# Side-chain changes in a minibinder against an archaeal VapB antitoxin

The target was an archaeal VapB family antitoxin from a type II toxin-antitoxin system.

Target sequence: MNVNLGEYYEMKLRRLIVKGIAANKTEVLRMAVTAYERQIEEEEERLVVAKAAEEEARWKNRGRKSISFDELLRRNGIDKGKL

Starting binder sequence: SDLLDLDLLDLTVIEDDDGNIYIFAKDMSRRQARRFARRLRDAFRERGVDFSIRFLEDGRVLLIRRVINEDGELDYRVITIYPPGAKANPDIPQ

Structure prediction before any mutation:
């Protein structure tokens, strides 16, 4: 991969290679992408949990209906005997 | 093991307009609800639907999957399991 990230970031990449943290620029970029993806996933998880904790607001602002547990399973192709 | 007989359980299941599911399980302990959630996740996984599980301090058990909504934004669909005493909407039978 040939990428020019500008002097500021190229110096950062070189420093990590010189320190022995990564073997080359490609490895540093792979590590950075992986770390950023993990950070984004962790943030999304926190938002989902916070959103779930706001259950009352969701209930008040949403239509809803009762269904049977058997219907939930049938709808999703799940065999009740396998649970 | 604390095996649940699903044919004998009194489960109230509510679905909202977004497709989120709320399961009120007044005959389950918290331990049984956690086991039920794991079994339900595994059953969905066999059908190609992958939920992650989260245990809340107030007793709720969440099954969460990621979706892309109609606006192209990341959202979640949630199945929430309420054992007795877990936090719930006061308008829902316990």
């Amino acid at each position: 991969m040939n990428v020019n990230l500008g002097e500021y970031y190229e110096m950062k990449l070189r420093r990590l290679i010189v320190k022995g943290i990564a073997a080359n620029k490609t490895e540093v970029l792979r590590m950075a992408v992986t770390a950023y993806e993990r950070q984004i996933e962790e943030e999304e998880e926190r938002l989902v949990v916070a959103k779930a904790a706001e259950e009352e607001a969701r209930w008040k602002n949403r239509g809803r209906k009762s269904i049977s547990f058997d219907e939930l399973l049938r709808r999703n192709g799940i065999d009740k005997g396998k649970l | 093991s604390d095996l649940l007989d699903l044919d004998l359980l009194d489960l109230t299941v509510i679905e909202d307009d977004d497709g989120n599911i709320y399961i009120f399980a007044k005959d389950m302990s918290r331990r049984q609800a956690r086991r039920f959630a794991r079994r339900l996740r595994d059953a969905f996984r066999e059908r190609g639907v992958d939920f992650s599980i989260r245990f809340l301090e107030d007793g709720r058990v969440l099954l969460i999957r990621r979706v892309i909504n109609e606006d192209g934004e990341l959202d979640y669909r949630v199945i929430t399991i309420y054992p007795p005493g877990a936090k719930a909407n006061p308008d829902i039978p316990q």

All structures and outcomes are computational, with a prediction rather than an assay deciding each comparison.

## The first strand and the binder helix

In the first trial, I14V+L74E was predicted to weaken binding relative to the starting design, which served as the reference. Binder I14 had rested against target W59, R64, K65 and S66, whereas the shorter valine reached only W59 and R64. Position 74 made no lasting contact in either form, so lost packing at 14 was a plausible, though unisolated, cause.

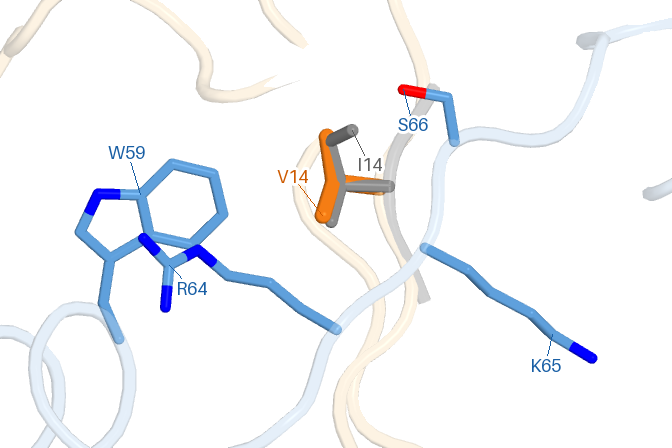
I14V beside target W59, R64, K65 and S66, with the old side chain gray, the new one orange and target residues blue. The close-ups each come from a single predicted structure, whose polar contacts are dashed; some don't hold up in repeat predictions, and the text doesn't count them.

For L11I+L56Q, predicted binding went down. Either residue at binder position 11 lay against target F69, and either at 56 only grazed target V49, so these contacts did not explain the decline.

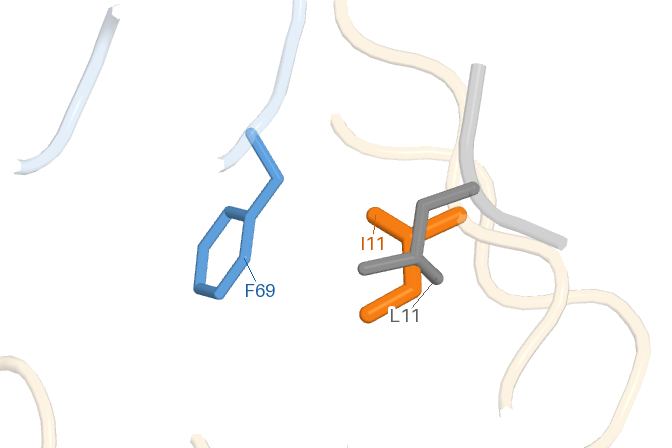
L11I beside target F69.

The D18N+F44Y variant was predicted to bind more avidly than the reference, and replaced it. Tyrosine kept the phenylalanine's packing against target N76 and I78, and its hydroxyl allowed a hydrogen bond to N76. Binder N18 gave up the aspartate's salt bridge to target R62, and the pose shifted. The added hydrogen bond may have helped, but neither change was tested alone.

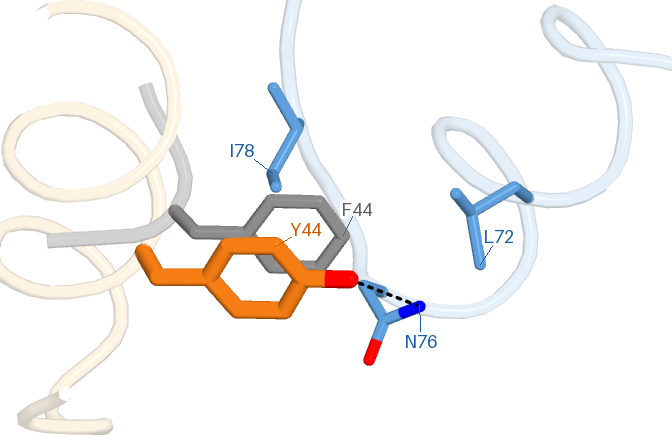
F44Y with target L72, N76 and I78.

L8E+D17E+Y44F+N89D was predicted to weaken binding. Removing the hydroxyl at binder position 44 preserved packing but removed the hydrogen bond to target N76, consistent with a useful role for tyrosine. However, position 89 also lost its backbone hydrogen bond to target E56. Positions 8 and 17 had little or no contact to lose.

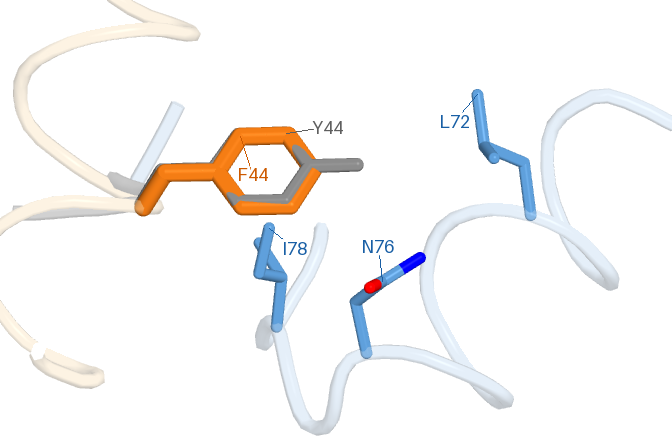
Y44F with target L72, N76 and I78.

## The helix end and the neighboring sheet

With R47K+R66P+K87P+N89A, predicted binding fell sharply. Binder K47 reproduced the arginine's hydrogen bond to the backbone of target G77. P66, however, lost the salt bridge to target E44, and A89 lost contact with target E56, which position 87 had only brushed. Proline lacks a backbone amide hydrogen and may also have disturbed the strand at 66.

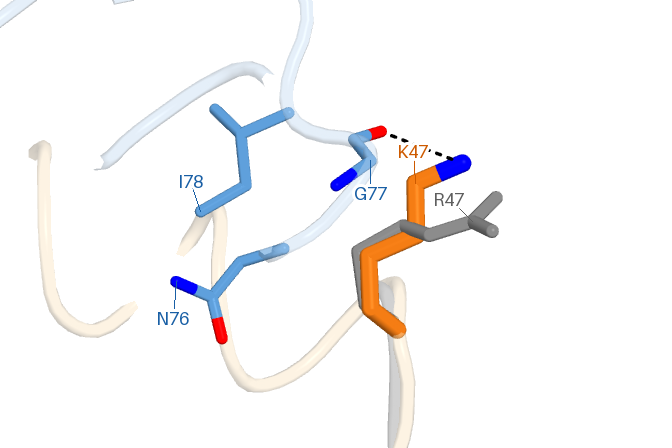
R47K with target N76, G77 and I78.

The E15D+R47K+L56V+V78I variant was expected to bind less avidly than the reference. Binder D15 retained the salt bridge to target R75 but lost backbone pairing with target K65, and V56 no longer reached target E45 and V49. These losses may have outweighed the wider packing of binder K47, which added target I78, and binder I78, which added target K51 and A52.

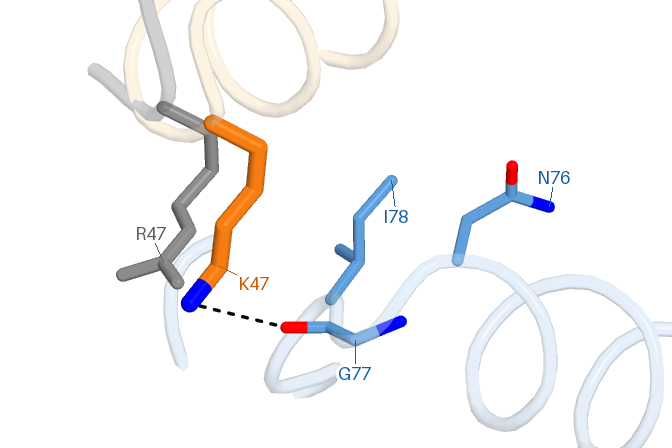
R47K beside target N76, G77 and I78.

D16E+R39Q+A88Y+I92A was predicted to weaken binding considerably. Binder E16 exchanged an unfavorable proximity to target E55 for a salt bridge with target R62. Meanwhile Q39 largely withdrew from target L83, A92 kept target W59 but lost E56, and Y88 added little. The new charge pair evidently did not compensate for the other effects.

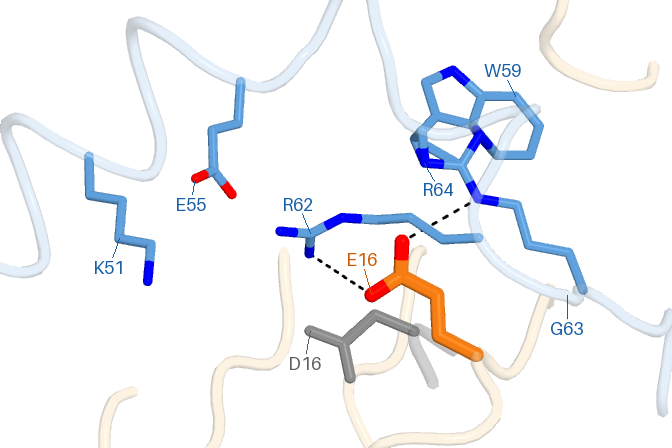
D16E with target K51, E55, W59, R62, G63 and R64.

For L56N+P93R, computed binding dropped steeply. Binder L56 had packed against target E45 and V49, which the smaller, polar asparagine scarcely reached. Position 93 lost only a glancing contact with target R64. Every replacement of L56 accompanied a decline, suggesting that leucine suited this surface, although none was made alone.

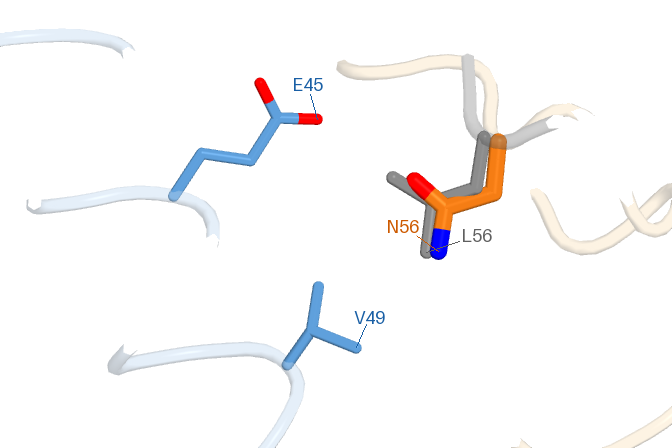
L56N with target E45 and V49.

The D10N+N18D+Y44F+R47K variant was predicted to bind less avidly than the reference. It reversed both retained changes, and the pose shifted again. Binder D18 recovered its salt bridge to target R62, while F44 lost the hydrogen bond to target N76. K47 still engaged target G77, and position 10 stayed clear of the target. The result supported the N18 and Y44 pair without separating their contributions.

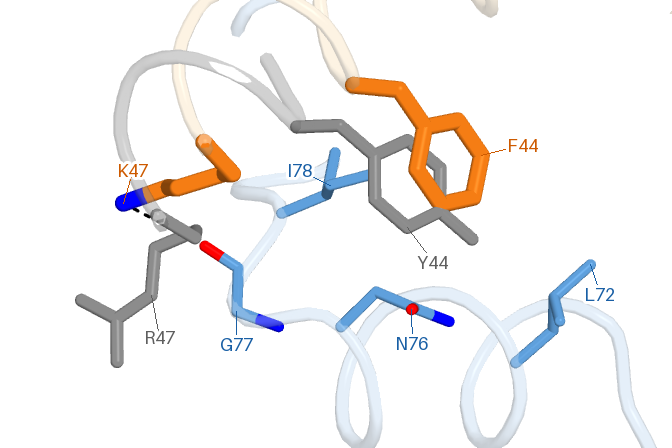
Y44F and R47K with target L72, N76, G77 and I78.

## The sheet face and its flanking contacts

I23V+L62V was predicted to weaken binding greatly. Binder position 23 lost faint contacts with target F69 and L72, whereas V62 packed more clearly on target V48 than leucine had. These small differences did not readily explain so large a decline. Shortening both hydrophobic side chains may have loosened the sheet, since binder Y22 and Y76 also lost packing on target A52 and V48, respectively.

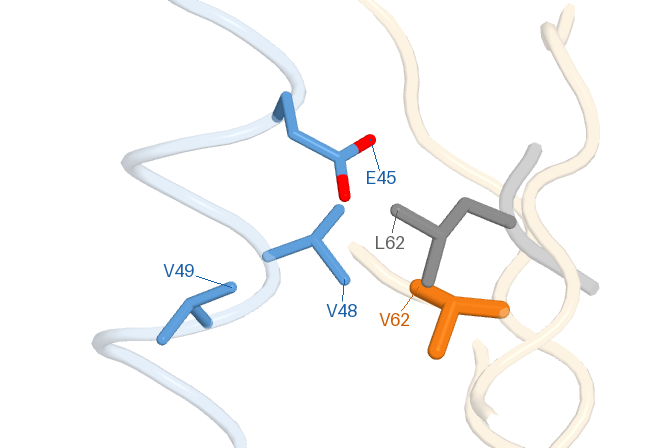
L62V with target E45, V48 and V49.

With D16N+P93A, predicted binding stayed about the same. Neutral binder N16 donated a hydrogen bond to target E55 where aspartate had presented a like charge, and binder N18 and Y22 also bonded to E55. Position 93 still just brushed target R64, but binder N89 lost its backbone hydrogen bond to target E56. Relieving the repulsion brought no net gain in this combination.

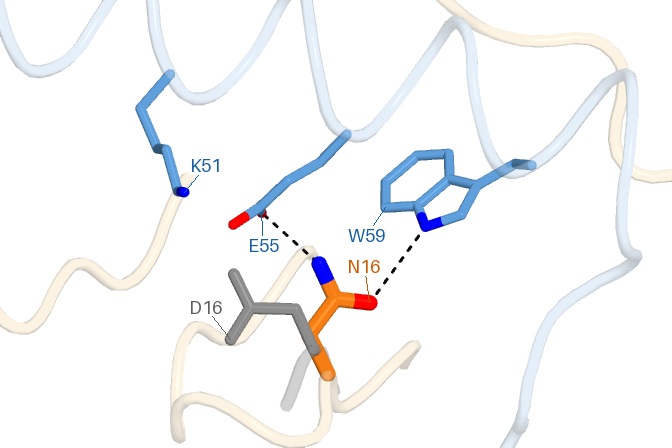
D16N with target K51, E55 and W59.

The N18Q+R66F variant was expected to bind far less avidly than the reference. Binder F66 lay against target E44 and E45 but could not replace the arginine's salt bridge to E44. Position 18 moved its marginal contact from target K51 to R62, and binder V13 lost a backbone hydrogen bond to target S66. The responsible change could not be identified from this pair.

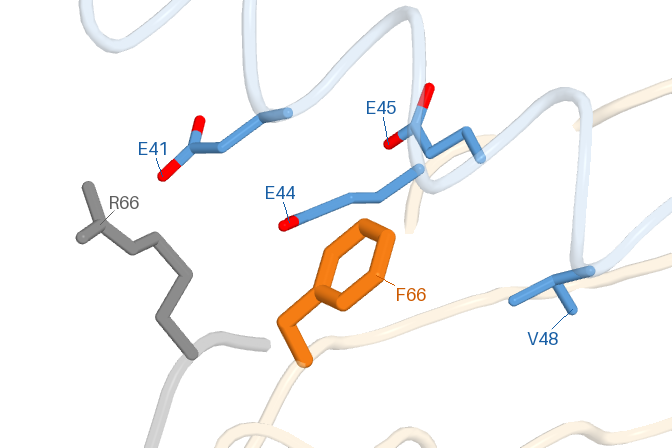
R66F with target E41, E44, E45 and V48.

F24K+R47Y+R66K+I92M was predicted to weaken binding severely, although the complex was too uncertain for its contacts to be interpreted. In the reference, binder F24 and I92 had packed on target W59, R47 had bonded to the backbone of target G77, and R66 had paired with target E44. Placing a charge at the aromatic position 24 was one possible cause among several.

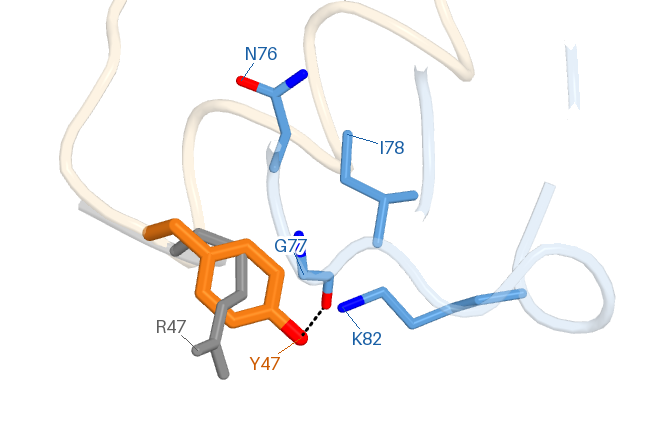
R47Y with target N76, G77, I78 and K82.

For L11V+R39K, computed binding was essentially unchanged. Binder V11 still met target F69, and K39 still lay against target L83. Lysine, like arginine, has a long aliphatic stem, which probably sufficed for this packing.

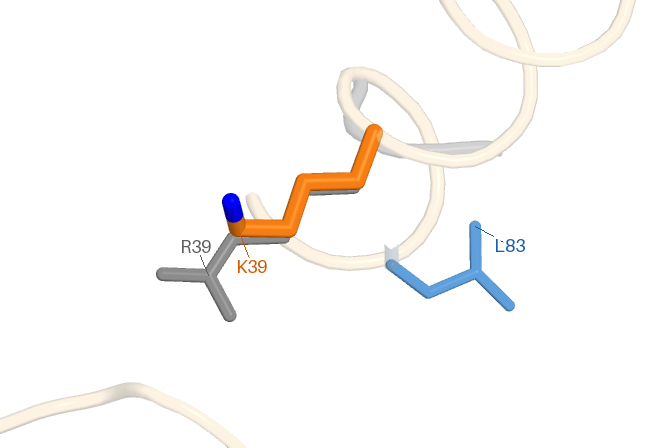
R39K beside target L83.

## The hairpin and the target's C-terminal region

The D16M+S52D+I53V+P84R variant was predicted to bind more avidly than the reference, and all four changes were carried forward. Methionine removed the negative charge beside target E55 and packed against both E55 and W59, while binder N18 and N20 gained hydrogen bonds to E55. Positions 52, 53 and 84 had no persistent target contact before or after. M16 was therefore the most plausible contributor, perhaps through packing, since neutralization by asparagine had brought no gain. Indirect effects of the other three remained possible.

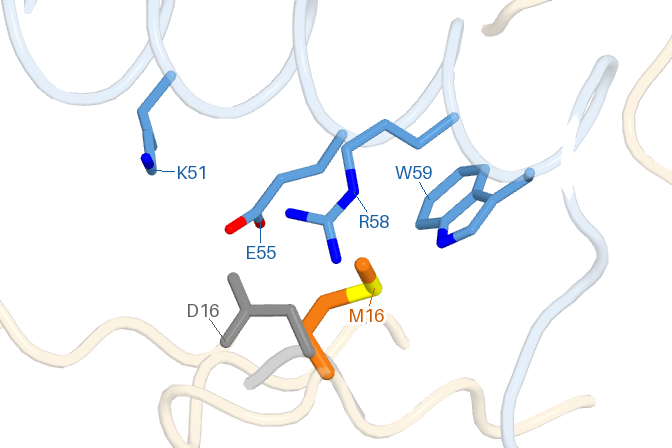
D16M with target K51, E55, R58 and W59.

E15V+D27N was predicted to leave binding about unchanged and was not retained. Binder V15 kept the packing on target I67 but lost the salt bridge to target R75, while position 27 remained outside the interface. That salt bridge appeared dispensable here, possibly because valine suits a strand.

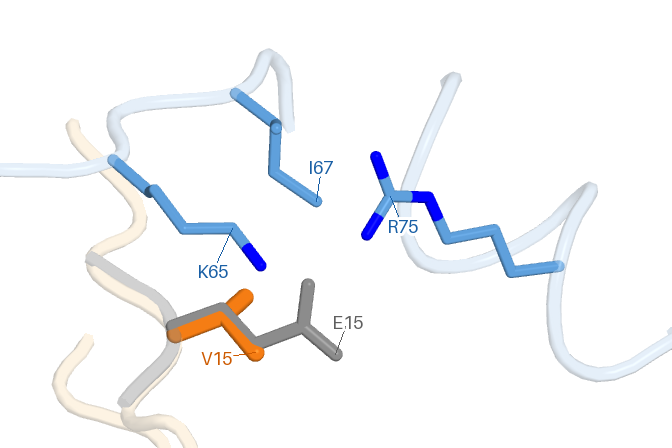
E15V with target K65, I67 and R75.

With L40D+D91A, predicted binding fell markedly. Binder L40 had packed against target L83, which the charged aspartate hardly contacted. A91 still touched target K60 but could not form the former salt bridge. The pose shifted, and binder Y22 left target W59. Either the charge in a hydrophobic patch or the lost ion pair could have been responsible.

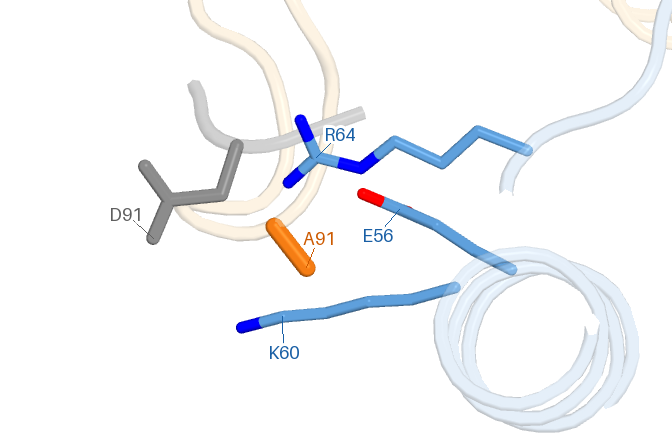
D91A with target E56, K60 and R64.

The E15P+F36M+R47Q+L62A variant was expected to bind less avidly than the reference. Binder P15 kept target I67 but lost R75, M36 maintained contact with target F69, and Q47 hydrogen-bonded to the backbone of target N76 and G77. A62 retreated from target V48, as did binder Y76. Since valine at 15 had been tolerated without the salt bridge, proline in the strand or thinner packing seemed likelier causes.

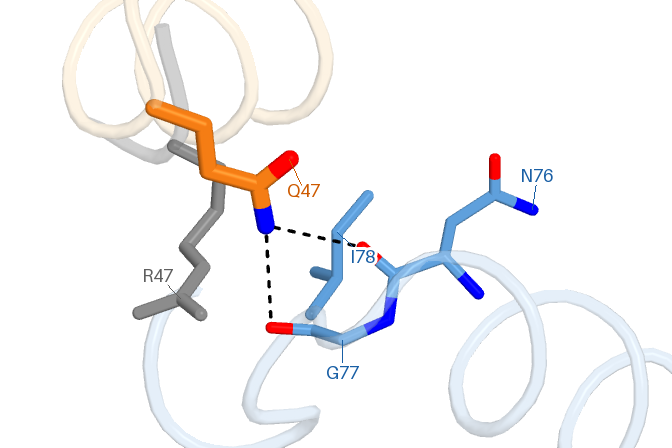
R47Q with target N76, G77 and I78.

M16V+L40F+E46N+R66F was predicted to leave binding roughly unchanged. Binder F40 extended its packing from target L83 to L73 and I78. Conversely, V16 lost target W59, N46 lost a salt bridge to target K82, and F66 replaced the salt bridge to target E44 with packing. Gains and losses may have cancelled, and R66 was evidently not indispensable in this background.

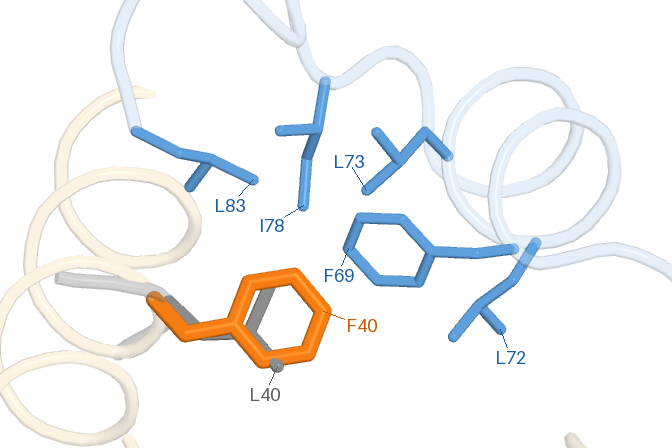
L40F with target F69, L72, L73, I78 and L83.

## The complete interface

The best design combined D18N+F44Y with D16M+S52D+I53V+P84R. It had a confidently modelled interface and was predicted to bind far better than the starting design.

Final binder sequence: SDLLDLDLLDLTVIEMDNGNIYIFAKDMSRRQARRFARRLRDAYRERGVDFDVRFLEDGRVLLIRRVINEDGELDYRVITIYPRGAKANPDIPQ

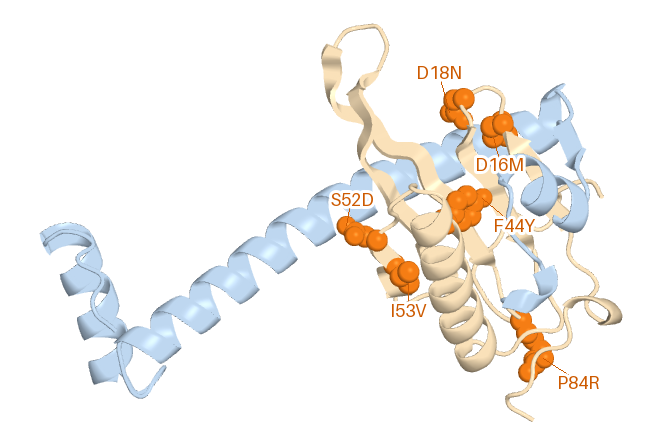
The final complex, with the target pale blue, the binder pale orange and side chains differing from the start shown as orange spheres.

The predictions favored a binder that paired its strand, through V13, with the backbone of target S66 and I67 and covered the hydrophobic residues beyond. Binder positions 11, 13 and 36 supplied nonpolar packing for target F69, as did 21 for L72 and 40 for L83. Tyrosine at 44 offered both a ring for target I78 and a hydrogen bond for N76.

Around target E55 and W59, the favored arrangement was methionine at binder position 16, isoleucine at 14, aromatic residues at 22 and 24, and neutral hydrogen-bond donors at 18 and 20. Along target E44 to V49, it comprised leucines at binder positions 56 and 62 with arginines at 54 and 66, although the last could be replaced in one combination.

Because changes were always made in groups, the cautions were inferences. The predictions argued against acidic residues at binder positions 16 and 40, prolines within strands, shortened hydrophobic side chains at 14, 23, 56 and 62, and sacrificing packing for an additional salt bridge.